Mutating a minibinder against a phage DUF3127 protein

The target is a DUF3127 domain-containing protein from an uncultured Caudovirales phage, possibly one domain of it: MNIEIKGQIVGINETEVKSEKFSKREFKVTTLDQYPNTYKIQVTNEKCPLLDKFKVGDEVNVHCNLNGRDWTNPTTQIVSNFISLDCWRIEQVTNEVKVENTILEDSKDLPF

The starting design is a 79-residue minibinder: DNSNRRLNRWMPELISEIRQQASPRLLRRFKDRLDMLEREAKAGMKFTILWDIFEIGLEMVKEEGFTDDYKIIMKLVNQ

Modelled complex:
């Protein structure tokens, strides 16, 4: 499932090299709404350098595939749910005030 | 994408090498997990999830005292 997560970067890990064939890099984004959530997101392989141009505090829009699978431990028969947010694109968020917003609130040239 | 398909083909090869080189005791203990990982890789399970499940198995191998097998598996992973 393709989703977008908008928020502020609160952590960026170094790239973890798992093998010659697989590396991953985790980062965290906290949403900027009234009840914030913090999501752990990852990039893999050739996408790991995408994070090189970002830093903690940047406001971003993250394009992810949301993946999830139930898995039954064959020994214990306990079912676990695995979820991943696999990022394929990160953009800086540009804040634009398009119209009379709050500042707004129906006056264009108030000095605030 | 092609990277994810390539990784899903690599996992069965890694499991085949583990079956050839790991001890009979490890293979008996982890048979069902190895079989499941191979099946799910061939069925196209998302590799990031497949890898997380594989890593749980690695921690079990380490924690349960299969020290020589752990070294063998880590060598195969890093090839």
């Amino acid at each position: 499932m393709n989703i977008e997560i908008k928020g502020q970067i609160v952590g960026i890990n170094e790239t973890e090299v798992k093998s010659e064939k697989f590396s991953k890099r985790e980062f965290k984004v906290t949403t900027l709404d009234q009840y914030p959530n913090t999501y752990k997101i990852q990039v893999t392989n050739e996408k790991c350098p995408l994070l090189d141009k970002f830093k903690v505090g940047d406001e971003v829009n993250v394009h992810c595939n949301l993946n999830g699978r139930d898995w039954t431990n064959p020994t214990t028969q306990i079912v676990s749910n695995f979820i991943s947010l696999d990022c394929w694109r990160i953009e800086q968020v540009t804040n634009e005030v398009k119209v009379e917003n709050t500042i707004l609130e129906d006056s264009k040239d108030l000095p605030f | 994408d092609n990277s994810n398909r390539r990784l899903n083909r690599w996992m069965p090869e890694l499991i085949s090498e583990i079956r050839q080189q790991a001890s009979p005791r490890l293979l008996r203990r982890f048979k069902d997990r190895l079989d499941m990982l191979e099946r799910e890789a061939k069925a196209g399970m998302k590799f990031t999830i497949l890898w997380d499940i594989f890593e749980i198995g690695l921690e079990m191998v380490k924690e349960e005292g299969f020290t020589d097998d752990y070294k063998i598996i880590m060598k195969l992973v890093n090839q």

The site lies mostly on the target's strands, where aromatic Phe22, Trp71 and Phe82 sit among basic Lys18, Lys24 and Arg69 and a polar patch of Gln42, Ser84 and Asp86. The binder lays helix 3 across this surface, while helices 1 and 2 reach the flanking loops. Every structure and binding effect here is computed rather than measured. Each candidate is made from, and compared with, the best design so far, called the template.

1. K46P changes the binder loop before helix 3, where the lysine rests against target Asn67. With this mutation, the binder is expected to bind much more tightly, and it becomes the template. Pro46 touches both Asn67 and Arg69 of the target, and helix 2 gains packing against target Trp71 and Pro74, although binder Glu40 loses its salt bridge to Arg69. Proline probably stiffens the loop in a shape that suits the site.

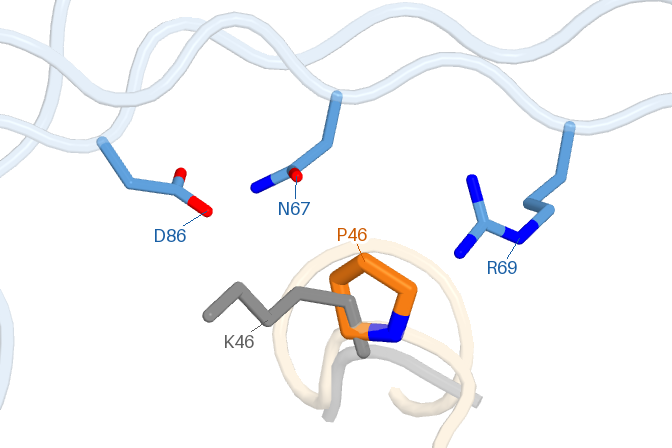
K46P, with the old side chain gray, the new one orange, and target Asn67, Arg69 and Asp86 blue. Each close-up shows one of several predicted models, with close polar atoms joined by dashes; the text follows the consensus of the predictions, so the two can differ.

2. F47N replaces a ring at the start of helix 3 that lies against target Phe22. As modeled, it appears to impair binding severely. Asn47 still reaches Phe22, but binder Leu7 loses contact with target Lys21. A small amide is presumably a poor substitute for ring-to-ring packing.

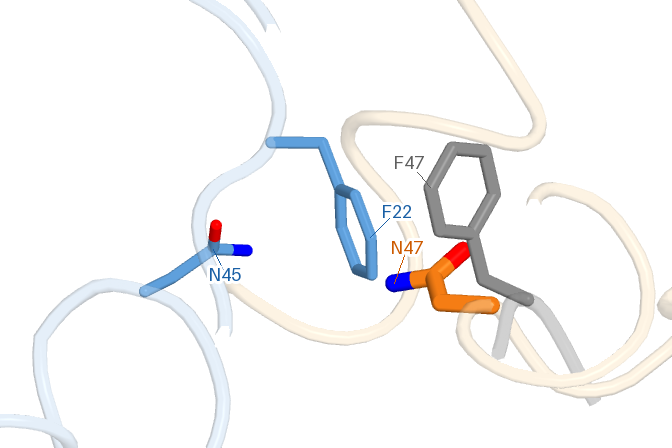
F47N beside target Phe22 and Asn45.

3. M45R alters a loop methionine that leans on target Arg69. The predicted interface is much less stable. Arg45 keeps the contact but brings two positive charges together. That repulsion, along with lost packing nearby, likely outweighs gains such as the restored salt bridge from binder Glu40.

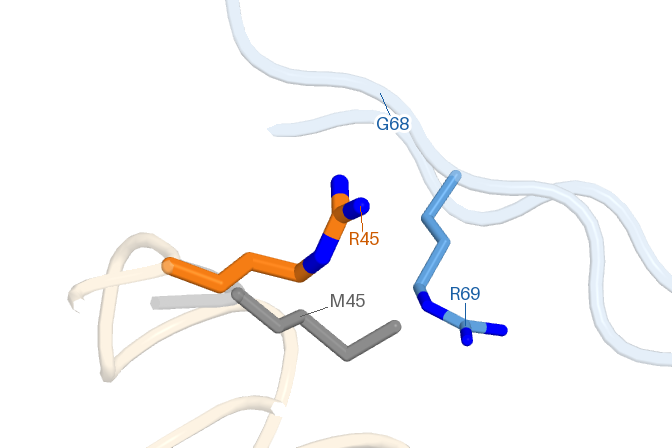
M45R beside target Gly68 and Arg69.

4. I53R changes a helix 3 isoleucine that contacts target Trp71 and Phe82. The computed effect on binding is strongly unfavorable. The candidate cannot be placed reliably on the target, so its contacts are unknown, but burying a charge in this nonpolar spot would probably be costly.

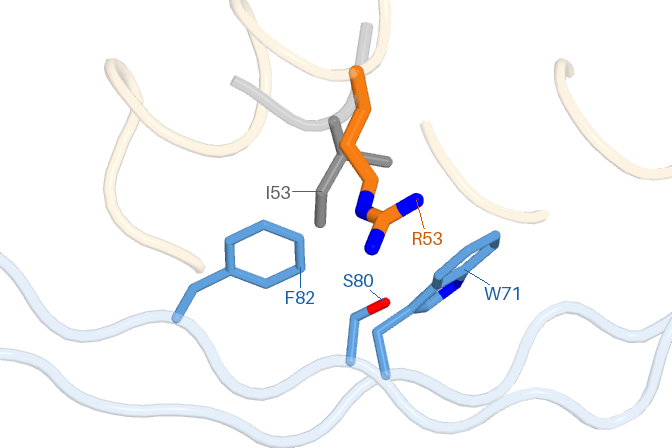
I53R with target Trp71 and Phe82.

5. R29T shortens a helix 2 arginine that only grazes target Thr75 in the template. This candidate is predicted to bind worse. Thr29 makes no lasting contact with the target, so reach may matter, though so faint an original contact hardly explains the loss.

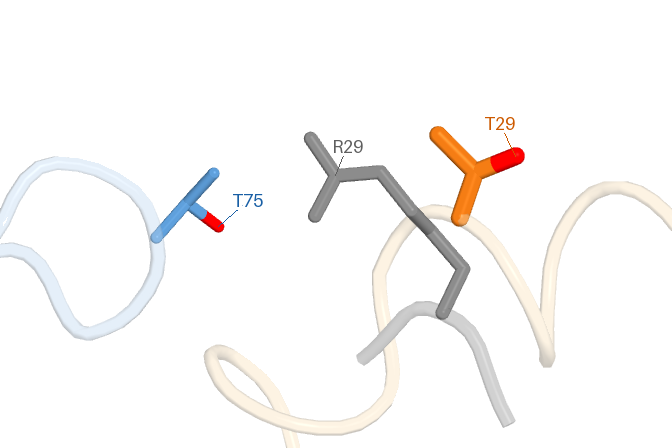
R29T near target Thr75.

6. E55W replaces the helix 3 glutamate that forms a salt bridge with target Lys18. Predicted binding after this mutation is sharply reduced. The tryptophan merely brushes Lys18, apparently offering little in return for the charge pair.

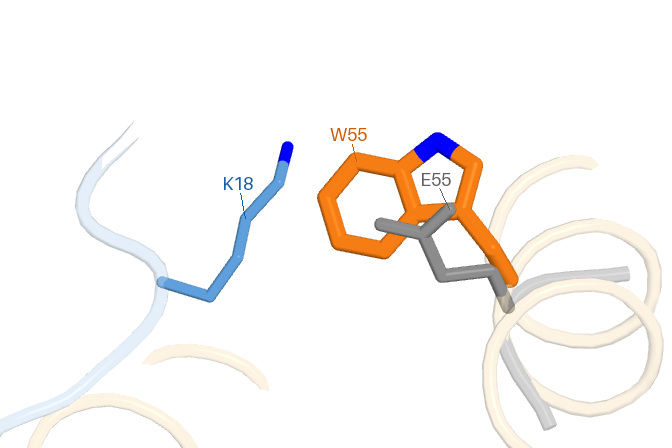
E55W near target Lys18.

7. R33F changes a helix 2 arginine in glancing contact with target Trp71, Asn73 and Pro74. With R33F, the binder is expected to bind more tightly, and the mutation joins the template. Phe33 settles against Trp71 and Pro74, whose rings probably suit a flat, nonpolar partner. Binder Ile56 gains contact with target Trp71 as binder Leu37 loses it, and binder Met60 reaches target Thr75.

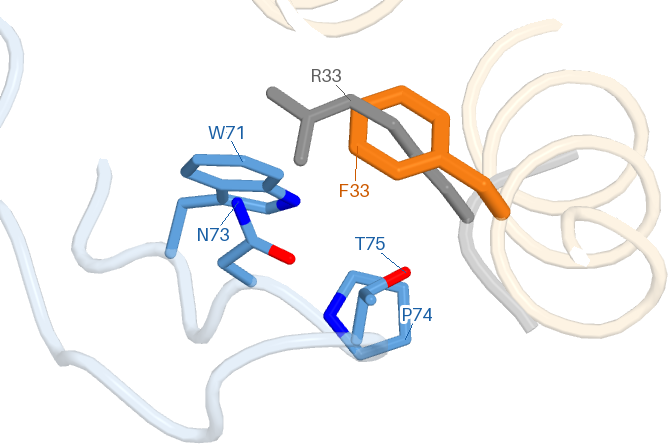
R33F beside target Trp71, Asn73 and Pro74.

8. N2R, F33Q and I53L come together. Asn2, in helix 1, has no regular partner, whereas Phe33 covers target Trp71 and Pro74, and Ile53 meets target Trp71 and Phe82. The modeled combination appears to impair binding greatly. Arg2 stays free and Leu53 keeps both partners, but Gln33 only skims its own. Losing the ring is the likeliest cause, though no mutation is tested alone.

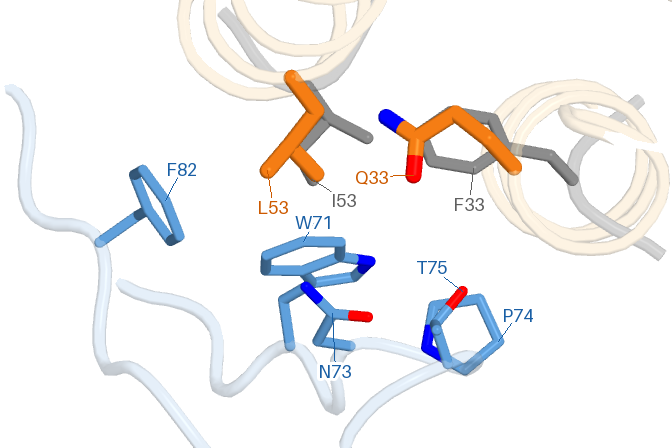
F33Q and I53L with target Trp71, Pro74 and Phe82.

9. L7T, T48R and V77S affect helices 1, 3 and 4. Leu7 touches target Lys21 and Phe22, Thr48 sits against target Gln42 and hydrogen-bonds to target Ser84 and Asp86, and Val77 touches target Ser19. The computed interface is far less stable. No dependable pose emerges. Arginine may overcrowd the polar patch, but the two lost hydrophobic side chains could also be responsible.

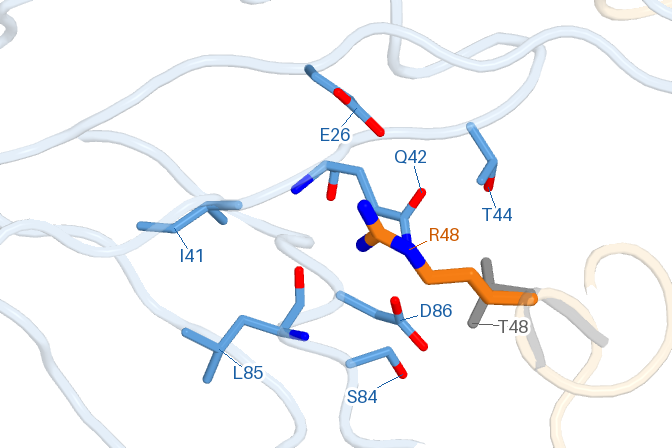
T48R, laid onto the template's pose, with target Gln42, Ser84 and Asp86.

10. N2T, E55K and M60W change the unengaged Asn2 and two helix 3 residues: Glu55, paired with target Lys18, and Met60, resting on target Thr75. The prediction is strongly unfavorable. Neither Thr2 nor Trp60 holds a target contact, and Lys55 gives up the salt bridge while approaching target Lys24. The charge reversal is a natural suspect, consistent with E55W, but it is not isolated here.

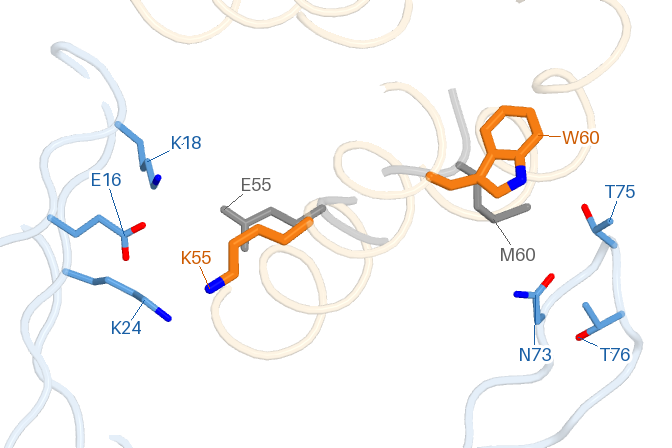
E55K and M60W with target Lys18, Lys24 and Thr75.

11. M36G, I56T and M60E replace three hydrophobic residues. Met36, in helix 2, contacts target Trp71 and Pro74; in helix 3, Ile56 contacts target Trp71 and Phe82, and Met60 target Thr75. This candidate is predicted to bind better, and all three mutations enter the template. Gly36 scarcely reaches Trp71, Thr56 retains Phe82, and Glu60 hydrogen-bonds to target Asn73. Binder Arg29 now lies against Thr75 and hydrogen-bonds to it, while binder Glu40 meets Trp71. Less bulk may let the helices settle into these contacts, but no single mutation can take the credit.

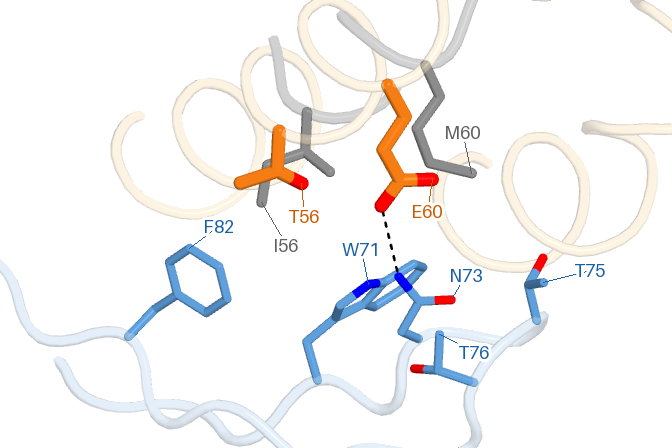
I56T and M60E with target Trp71, Asn73, Thr75 and Phe82.

12. R6E reverses a helix 1 charge that lightly touches target Lys21 and Asn45. Predicted binding is essentially unchanged, so the template keeps arginine. Glu6 finds no stable partner, suggesting that this position is peripheral.

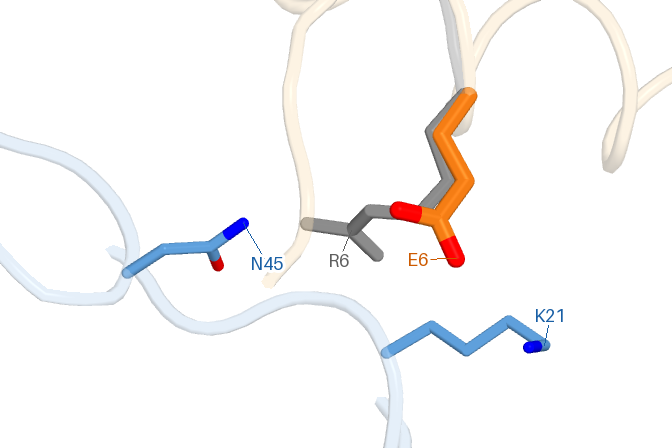
R6E near target Lys21 and Asn45.

13. I53Y puts a ring where isoleucine meets target Trp71 and Phe82. With it, the binder is expected to bind much less tightly. Tyr53 keeps only Trp71; binder Thr56 also loses Phe82, and binder Phe33 loses target Pro74. Tyrosine seems too bulky to fit without disturbing its neighbors.

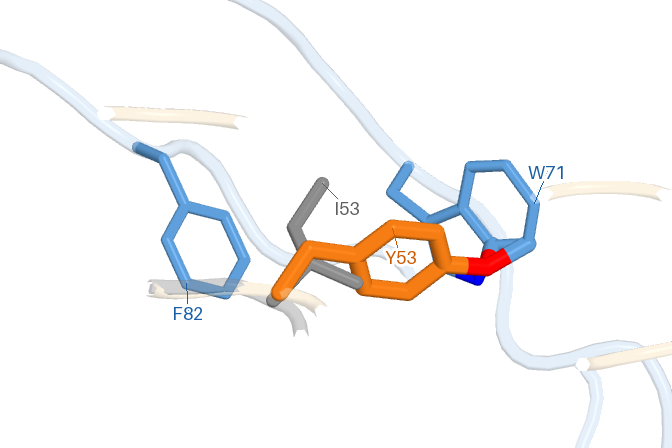
I53Y beside target Trp71 and Phe82.

14. W51I shrinks the helix 3 tryptophan that spans target Lys18 and Phe22. In the model, this appears to impair binding severely. Ile51 reaches only Phe22, so the broad indole is probably needed to cover the lysine's aliphatic stem as well.

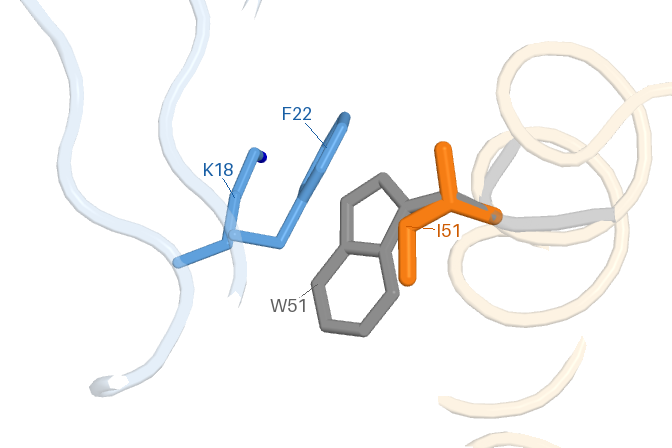
W51I beside target Lys18 and Phe22.

15. F33W enlarges the helix 2 ring lying on target Trp71 and Pro74. The resulting interface is predicted to be less stable. Trp33 makes only marginal contact with either, while binder Arg29 loses target Thr75 and binder Thr56 loses target Phe82. Ring size seems to matter as well as aromatic character.

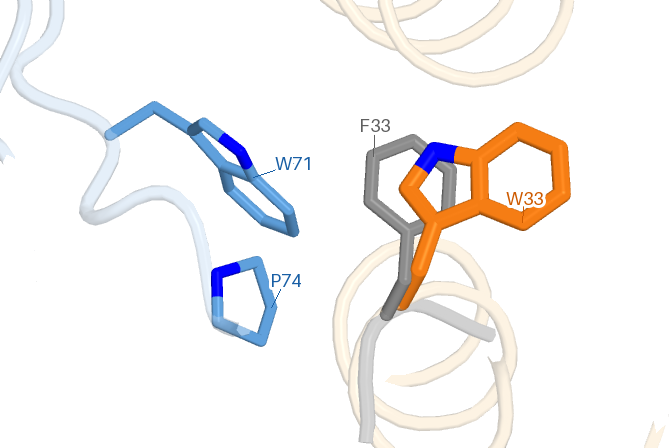
F33W beside target Trp71 and Pro74.

16. R29T, T48H and I49Q change the arginine bonded to target Thr75, the threonine in the target's polar patch, and a helix 3 isoleucine nestled among target Asn67, Gly68, Arg69 and Phe82. The computed effect is strongly unfavorable. Thr29 disengages, His48 keeps the threonine's hydrogen bonds and adds one to target Gln42, and Gln49 bonds to target Ser84 but packs against Phe82 alone. The extra hydrogen bonds apparently cannot repay the lost contacts. R29T was detrimental alone on an earlier template, but each mutation's share here is unknown.

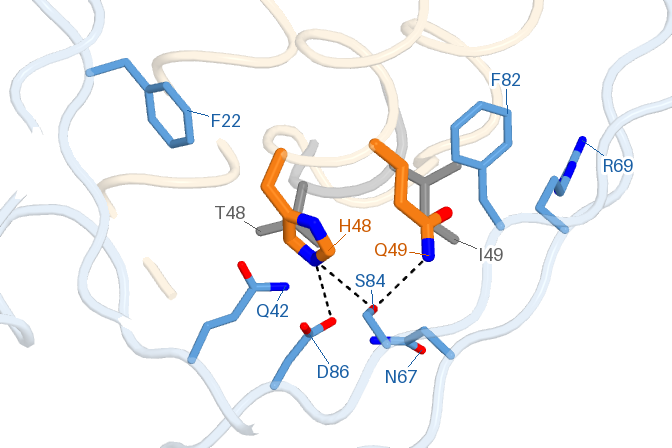
T48H and I49Q with target Gln42, Phe82, Ser84 and Asp86.

17. I49P changes only that isoleucine, which bridges target Asn67, Gly68, Arg69 and Phe82. This candidate is predicted to bind far worse. Pro49 retains just Arg69, and binder Thr48 trades its hydrogen bond with target Ser84 for one with target Gln42. Proline probably underfills the space and may also perturb the start of helix 3.

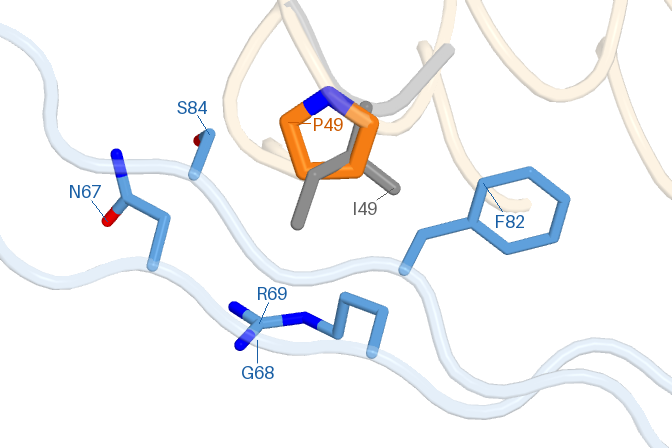
I49P with target Asn67, Gly68, Arg69 and Phe82.

The best design is candidate 11, which carries R33F, M36G, K46P, I56T and M60E. Its modeled interface is confident, and it is predicted to bind far better than the starting design.

Its sequence is: DNSNRRLNRWMPELISEIRQQASPRLLRRFKDFLDGLEREAKAGMPFTILWDIFETGLEEVKEEGFTDDYKIIMKLVNQ

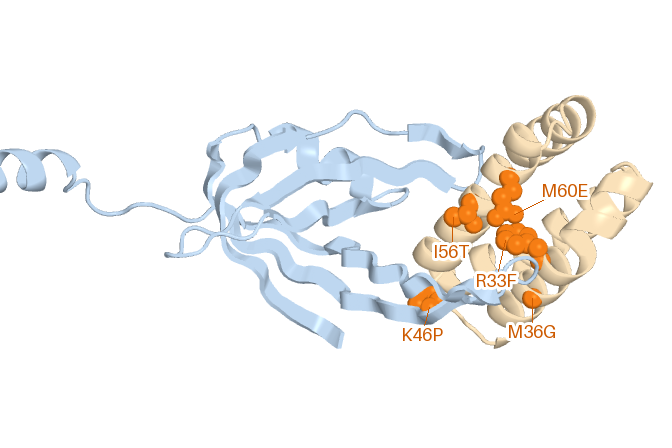
The final complex, with the target pale blue, the binder pale orange and side chains that differ from the start as orange spheres.

The predictions favor a binder whose helix 3 fits the target's aromatic residues closely. That means rings at binder positions 47 and 51 against target Phe22, and aliphatic side chains of isoleucine's size at 49 and 53 around target Phe82 and Trp71. They also favor an acid at binder position 55 for target Lys18, proline at 46 in the loop, and phenylalanine at 33 against target Trp71 and Pro74.

Polar contacts complete the modeled interface: binder Thr48 with target Ser84 and Asp86, binder Arg29 with target Thr75, and binder Glu60 with target Asn73. Positions 48 and 60 change only in combinations, and binder Asp52, paired with target Lys24, is never varied, so their requirements are less certain. The predictions argue against positive charges beside target Arg69 or Lys24, against smaller replacements for the helix 3 rings, and against bulkier residues where binder Phe33 and Ile53 already fit.